Design review of an antibody Fv against nucleoid-associated protein E2O71_01140

The target was E2O71_01140, a bacterial nucleoid-associated protein, and the sequence used may be only one domain of it. All structures and binding outcomes here were predicted by computation, with no experimental affinity data behind them.

Target sequence: MSRPPPDLTQMLQQAQELGGKLKRVQDELRHRTARATVGGGMVEVTVNGRMELVSVRINPQAVDPRDVEMLQDLVVAAVNQAMRRAQEMAQQAMQEAIGVPLGDVMGLLGSSG

Starting Fv: VH: EVQLEESGPELVKPGASVKISCKASGYSSILPGMNWLRQKPGQGLEWIGWVDGSETKYNEKFKDKATLTADTSSSIVYMHLSSLTSDDNAVYFCTRKLYSKDVTYWGEGTLLTVSS VL: DILMTQTPLSLPVSLGDQASISCRSSQSLLLYNGDNDLEWYLQKPGQSPTLLIYKASNRASGVPDRFSGSGSGTDFTLKISRVEAEDLGVYYCFQDLKFPYTFGAGTKLEVK

Computed backbone of the complex, before any changes:
Amino acid sequence: MSRPPPDLTQMLQQAQELGGKLKRVQDELRHRTARATVGGGMVEVTVNGRMELVSVRINPQAVDPRDVEMLQDLVVAAVNQAMRRAQEMAQQAMQEAIGVPLGDVMGLLGSSG
Amino acid sequence: EVQLEESGPELVKPGASVKISCKASGYSSILPGMNWLRQKPGQGLEWIGWVDGSETKYNEKFKDKATLTADTSSSIVYMHLSSLTSDDNAVYFCTRKLYSKDVTYWGEGTLLTVSS
Amino acid sequence: DILMTQTPLSLPVSLGDQASISCRSSQSLLLYNGDNDLEWYLQKPGQSPTLLIYKASNRASGVPDRFSGSGSGTDFTLKISRVEAEDLGVYYCFQDLKFPYTFGAGTKLEVK
Repeated sequence: MSRPPPDLTQMLQQAQELGGKLKRVQDELRHRTARATVGGGMVEVTVNGRMELVSVRINPQAVDPRDVEMLQDLVVAAVNQAMRRAQEMAQQAMQEAIGVPLGDVMGLLGSSG
Repeated sequence: EVQLEESGPELVKPGASVKISCKASGYSSILPGMNWLRQKPGQGLEWIGWVDGSETKYNEKFKDKATLTADTSSSIVYMHLSSLTSDDNAVYFCTRKLYSKDVTYWGEGTLLTVSS
Repeated sequence: DILMTQTPLSLPVSLGDQASISCRSSQSLLLYNGDNDLEWYLQKPGQSPTLLIYKASNRASGVPDRFSGSGSGTDFTLKISRVEAEDLGVYYCFQDLKFPYTFGAGTKLEVK
């Protein structure tokens, strides 16, 4: 037999519980990291689950004053890749905590940080 | 300044293999990553894969057809296409995205013709 | 894989008309920072594709302001406010959010 639908009070309590779970996961994500390397290891970027940069490491061999554009591009590429991995990590953590795989939820949570 | 120079047109027989090259100009010996694309006559664009000095990524559709390699010291990437048939007739492009400026450089394309 | 669906596949126009091309992705292209990893290219006959729009809405250098991109998430639109003869060709949308990178099937803009 299917469950009877919850009344309005139960729906509000479930919404508050979901909000609490999301807040706890969002707080936990500050301590989870994702990392990316580009240029065969020349630039490495680490980002946390709140989309904050944690560290940038640049191999000195990637630094050439005649080609600053290359270094700029490697840094942007590494940051973008690390951010994408962090976003996926955060979405996975939300899915595991609440059982809802919603990309839209991650957009709302990212803006609160 | 980045320019992408592809090897010239190829006319080959069925069953043969071919190696297409793409040379990136620049001052650095670092190879940032290069894409390979295919466009059959009158059809759309398909992404084959990506290669840099240490990694490769493939579209699963092409994993048994294409092998991507790089020579970092000369700033050349290569695409080896095996067991050629007329289904492989296409123009093959190499590309490089410059993320710092949101621009993509394209090679002129390499025309591959497989005929008896 | 992210499927990119373009409509229409053929778009006959009269010069001076407005043209509108739709691209829909099977997954959201929206990043944490509000950008979308969606580009629009124009390929003229016998040429390599050229970039028109990056990050869904930004015109590439040298692209006339009659071209505009809009949309977010999974639904994107390219508009040409007054089609000129030099605008004829095939338009592609493209995503580089996730491997494998994928293109739409293309929209051929041609004179009626």

The site was mostly helical, centred on target residues E69 to Q92, with strand and loop residues T37 to M42 and M51 alongside. Antibody residues are marked VH or VL and numbered sequentially along each chain, not by an antibody scheme; unmarked residues are the target's. Each variant was made from, and compared with, the best design so far, called the template.

1. VH Y99K replaced a CDR-H3 tyrosine that lay against V76 and A77 and hydrogen-bonded through its backbone to D73. Predicted binding was reduced, and the starting design remained the template. No reliable pose emerged. Lysine may have been a poor fit because it brought positive charge toward R84, further along the same helix.

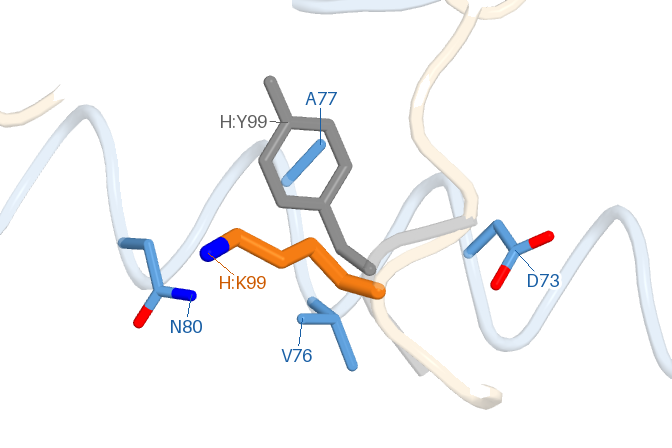
VH Y99K is shown with target D73, V76, A77 and N80, with the old side chain in gray, the new one in orange and the target's residues in blue. Only one of the repeated predictions is pictured each time, with dashes for its possible hydrogen bonds; some don't hold up in repeat predictions, and the text doesn't count them.

2. VH I30E changed a CDR-H1 isoleucine nestled among G39, M42, A62 and L74. The substitution was predicted to be severely damaging and was dropped. The Fv could not be placed with confidence, probably because a carboxylate in this nonpolar patch would shed water without gaining a charged partner.

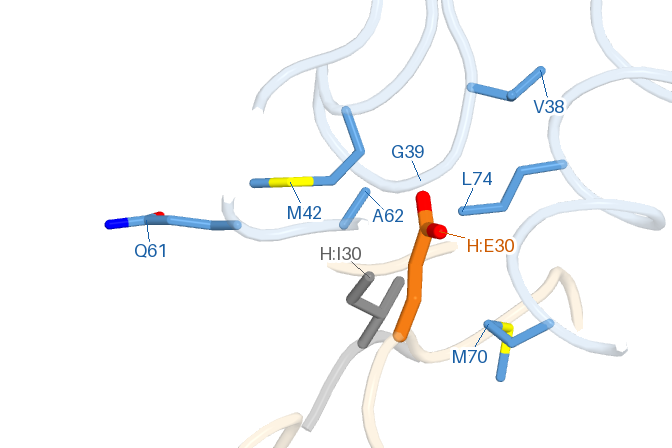
VH I30E, laid onto the template's pose, is shown with target V38, G39, M42, Q61, A62, M70 and L74.

3. VH L98W and VH S100L altered CDR-H3 residues that both touched D73, with VH S100 also hydrogen-bonding to it through the backbone. Predicted affinity was far lower, so neither was kept. The pose was uncertain. Extra hydrophobic bulk may have crowded the acidic D73, but the effects of the two substitutions could not be separated.

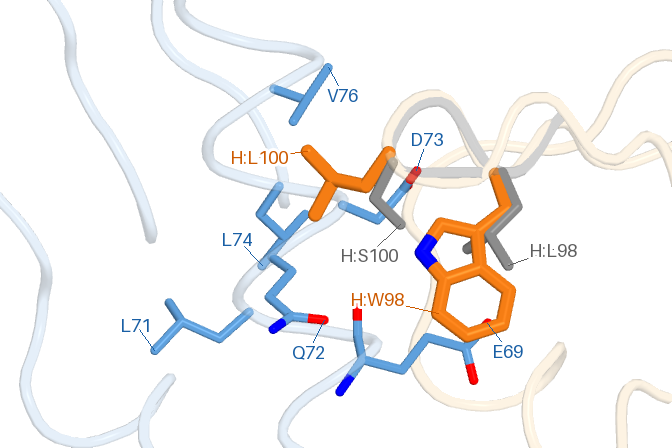
VH L98W and VH S100L, laid onto the template's pose, are shown with target E69, L71, Q72, D73, L74 and V76.

4. VH L98Y was paired with VL Y32E. The leucine rested on D73, while the CDR-L1 tyrosine lay on M51 and M83 and made a backbone hydrogen bond to Q87. Predicted binding was sharply reduced, and the template stood. No dependable pose was found. Glutamate would be a poor substitute for a ring against methionines, although the VH substitution could also have been responsible.

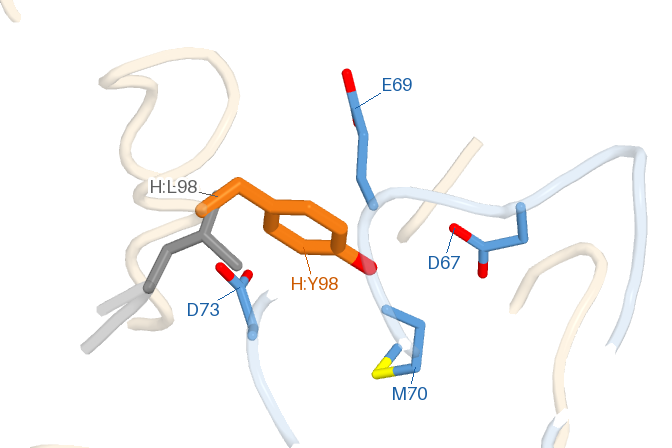
VH L98Y is shown with target D67, E69, M70 and D73.

5. VH Y99E put an acid in place of the tyrosine that contacted D73, V76 and A77. Predicted binding was improved, and this variant became the template. The glutamate kept those contacts and added a hydrogen bond to N80. VH S100 now touched V76, and VH K97 sat close to the like-charged R84. Given the opposite result with lysine, the position seemed to prefer a hydrogen-bond acceptor whose negative charge could offset these nearby basic groups.

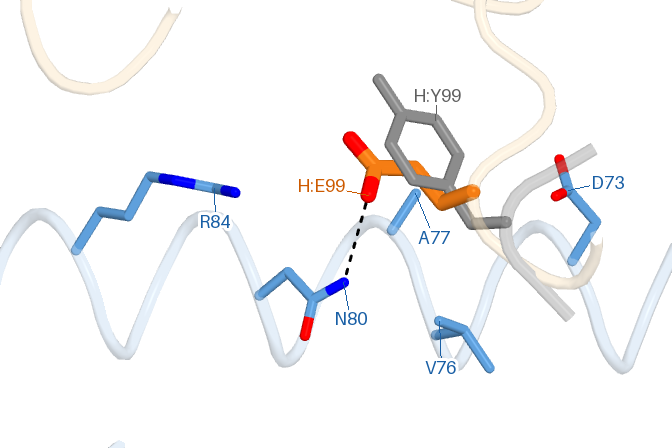
VH Y99E is shown with target D73, V76, A77, N80 and R84.

6. VH D52V and VL Y32I were made together. The CDR-H2 aspartate only grazed T37 through G40, whereas the tyrosine engaged M51, M83 and Q87. The pair was predicted to be highly damaging and was discarded. With no trustworthy pose, the cause stayed open: isoleucine may not have covered the methionines as the ring did, or valine may have removed a useful polar group beside the glycine loop.

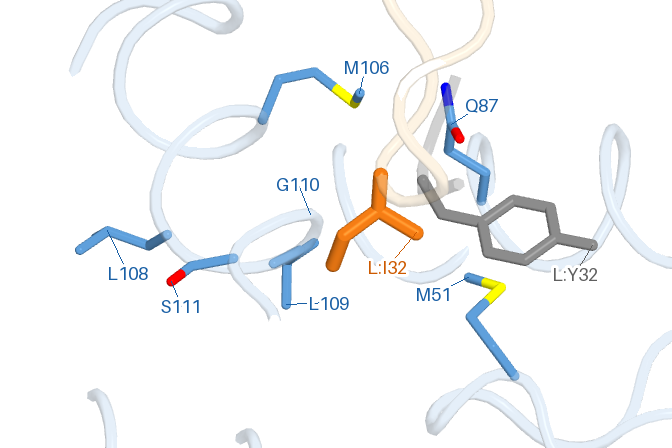
VL Y32I, laid onto the template's pose, is shown with target M51, Q87, M106, L108, L109, G110 and S111.

7. VH S100R lengthened a serine that hydrogen-bonded to D73 and touched V76. Predicted affinity was higher, and the arginine joined VH E99 in the template. It formed salt bridges with E69 and D73 and lay along Q72 and V76. Elsewhere, VH D52 gained contact with V38 and VH S54 left G40. The likely benefit was a long side chain that covered the helix while delivering positive charge to acids one turn apart.

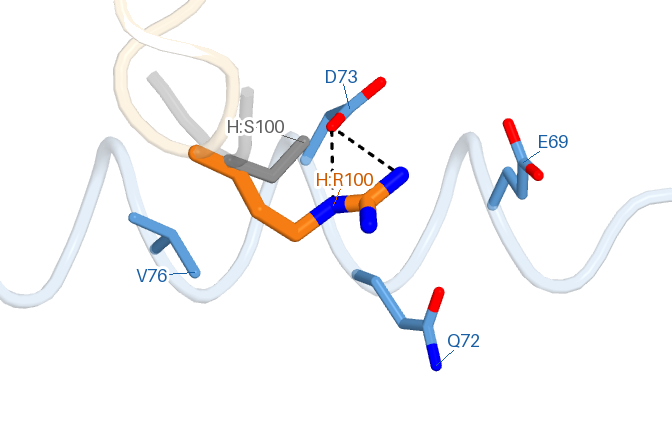
VH S100R is shown with target E69, Q72, D73 and V76.

8. VL L31F was combined with VL K98R. The leucine had only brushed R84, Q87 and M106, and the CDR-L3 lysine touched E88 and hydrogen-bonded to Q91. Predicted binding was improved, and both substitutions were carried forward. The phenylalanine settled against N80, M83 and R84, while the arginine traded the Q91 bond for a salt bridge with E88. VL D96 also gained a backbone hydrogen bond to R84, and VL F99 met Q81. Fuller packing and charge pairing were both plausible causes, and neither substitution could be credited alone.

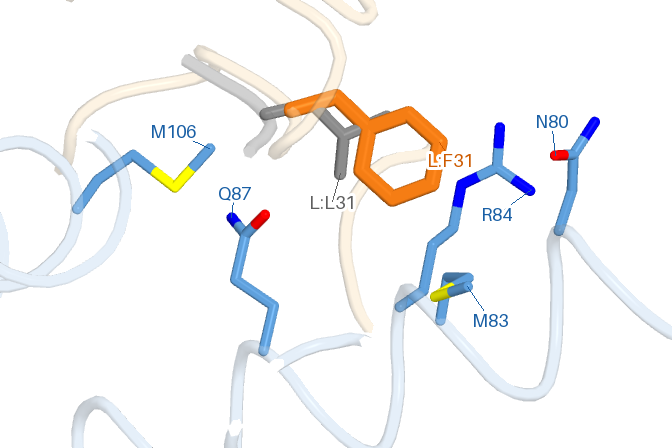
VL L31F is shown with target N80, M83, R84, Q87 and M106.

9. VH R100Y exchanged the arginine that paired with E69 and D73 for an aromatic residue. Predicted affinity was much lower, so arginine stayed. Tyrosine still covered Q72, D73 and V76 and hydrogen-bonded to E69, but made no salt bridge. VH R96 paired with D73 instead, and VH E99 touched V76, while VH D52 lost its contacts with V38 and G40 and VL R98 its salt bridge with E88. Packing and a neutral hydrogen bond apparently could not replace the charge.

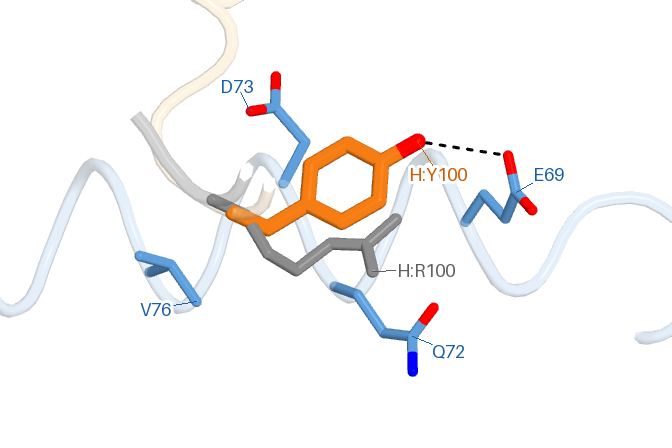
VH R100Y is shown with target E69, Q72, D73 and V76.

10. VH R100D reversed the charge of the residue bridging E69 and D73. Predicted binding was greatly reduced, and the template was retained. No confident placement resulted, consistent with repulsion between a short carboxylate and the target's acids.

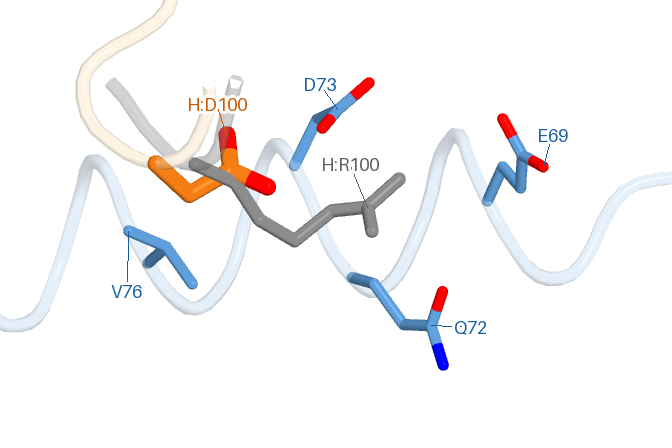
VH R100D, laid onto the template's pose, is shown with target E69, Q72, D73 and V76.

11. VH P32L replaced a CDR-H1 proline that sat against L74 and A77. The substitution was predicted to be tolerated, but offered no clear gain and was not adopted. Leucine touched D73 and L74 instead, and VH I30 lost contact with M42. Nonpolar packing seemed to have shifted without improving.

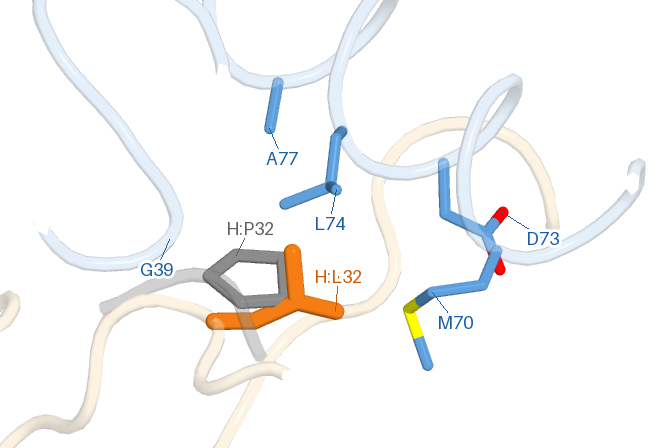
VH P32L is shown with target G39, M70, D73, L74 and A77.

12. VL Y101D changed a CDR-L3 tyrosine that scarcely reached Q81. Predicted binding was essentially unchanged, as was the template. The aspartate made no consistent target contact, VH S54 regained G40, and VL R98 lost its salt bridge with E88. This suggested that the position was peripheral and that the E88 pairing was not essential.

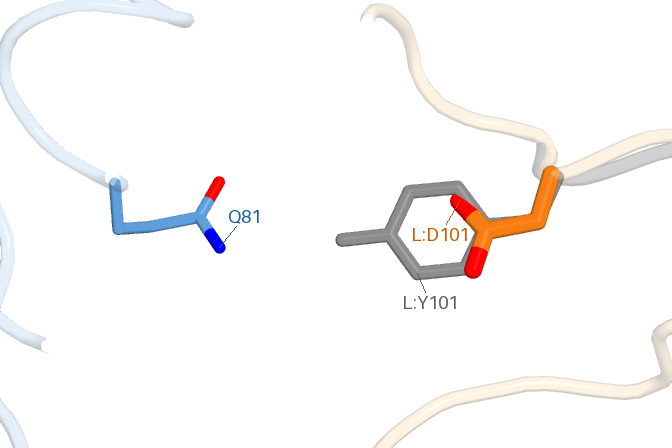
VL Y101D is shown with target Q81.

13. VH L98G accompanied the reversion VL F31L. The VH leucine made only marginal contact with D73, while the phenylalanine lay across N80, M83 and R84. The combination was predicted to be very damaging and was set aside. It yielded no reliable pose. Because earlier templates had docked with VL L31, glycine may have contributed by loosening CDR-H3, but neither substitution was tested alone.

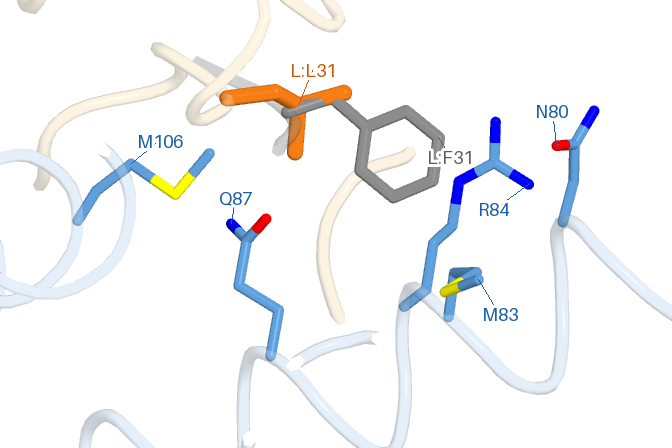
VL F31L, laid onto the template's pose, is shown with target N80, M83, R84, Q87 and M106.

14. VH R100K offered a different positive group in place of the arginine paired with E69 and D73. Predicted affinity was lower, and arginine was kept. Lysine still lay along Q72, D73 and V76 but formed no salt bridge. VH S54 gained contacts with T37 and G40, and VL R98 lost its pairing with E88. Charge alone seemed insufficient, with arginine's longer reach and broad guanidinium group probably needed to span the acids.

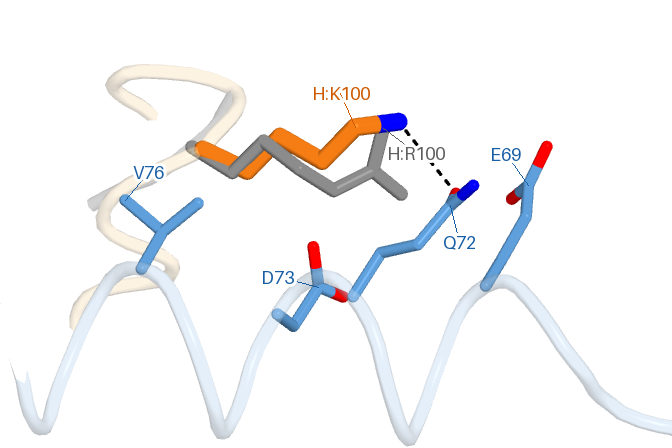
VH R100K is shown with target E69, Q72, D73 and V76.

The best design was variant 8, carrying VH Y99E, VH S100R, VL L31F and VL K98R. Its predicted binding was greatly improved over the start, and its interface was modelled with confidence.

Final Fv: VH: EVQLEESGPELVKPGASVKISCKASGYSSILPGMNWLRQKPGQGLEWIGWVDGSETKYNEKFKDKATLTADTSSSIVYMHLSSLTSDDNAVYFCTRKLERKDVTYWGEGTLLTVSS VL: DILMTQTPLSLPVSLGDQASISCRSSQSLLFYNGDNDLEWYLQKPGQSPTLLIYKASNRASGVPDRFSGSGSGTDFTLKISRVEAEDLGVYYCFQDLRFPYTFGAGTKLEVK

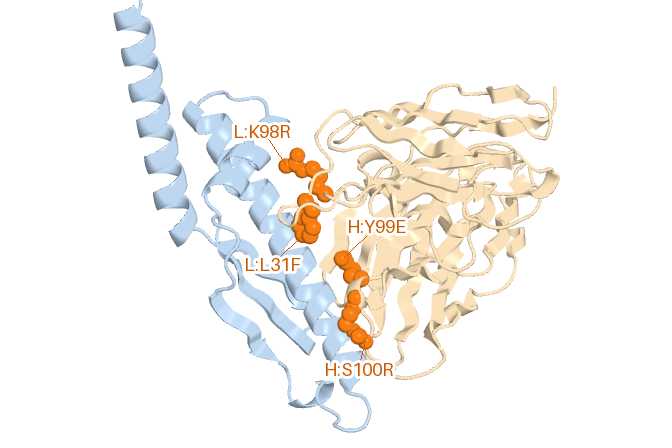
The whole final complex is shown with the target in pale blue, the binder in pale orange and the side chains that differ from the start as orange spheres.

Overall, the predictions favored a binder that matched the charges along the target's main helix and covered the nonpolar patches beside it. At the acidic end, E69 and D73 were best met by arginine at VH 100, supported by VH K101. Toward the basic end, they favored glutamate at VH 99, which in the final model hydrogen-bonded to N80 and joined VL D37 in pairing with R84. They also favored a hydrophobic side chain at VH 30, against M42, A62, M70 and L74. The best design placed aromatic rings at VL 31 and VL 32 over M83 and M51, and arginine at VL 98 near E88, though these positions were only ever changed in pairs. VH 32 and VL 101 each tolerated the substitution tried.

The predictions argued against an acid at VH 30, lysine at VH 99, and tyrosine, aspartate or even lysine in place of VH R100. Every variant that replaced VH L98, VH D52 or VL Y32 also fared much worse in the models, but always with a second substitution, so those residues are best retained until tested singly.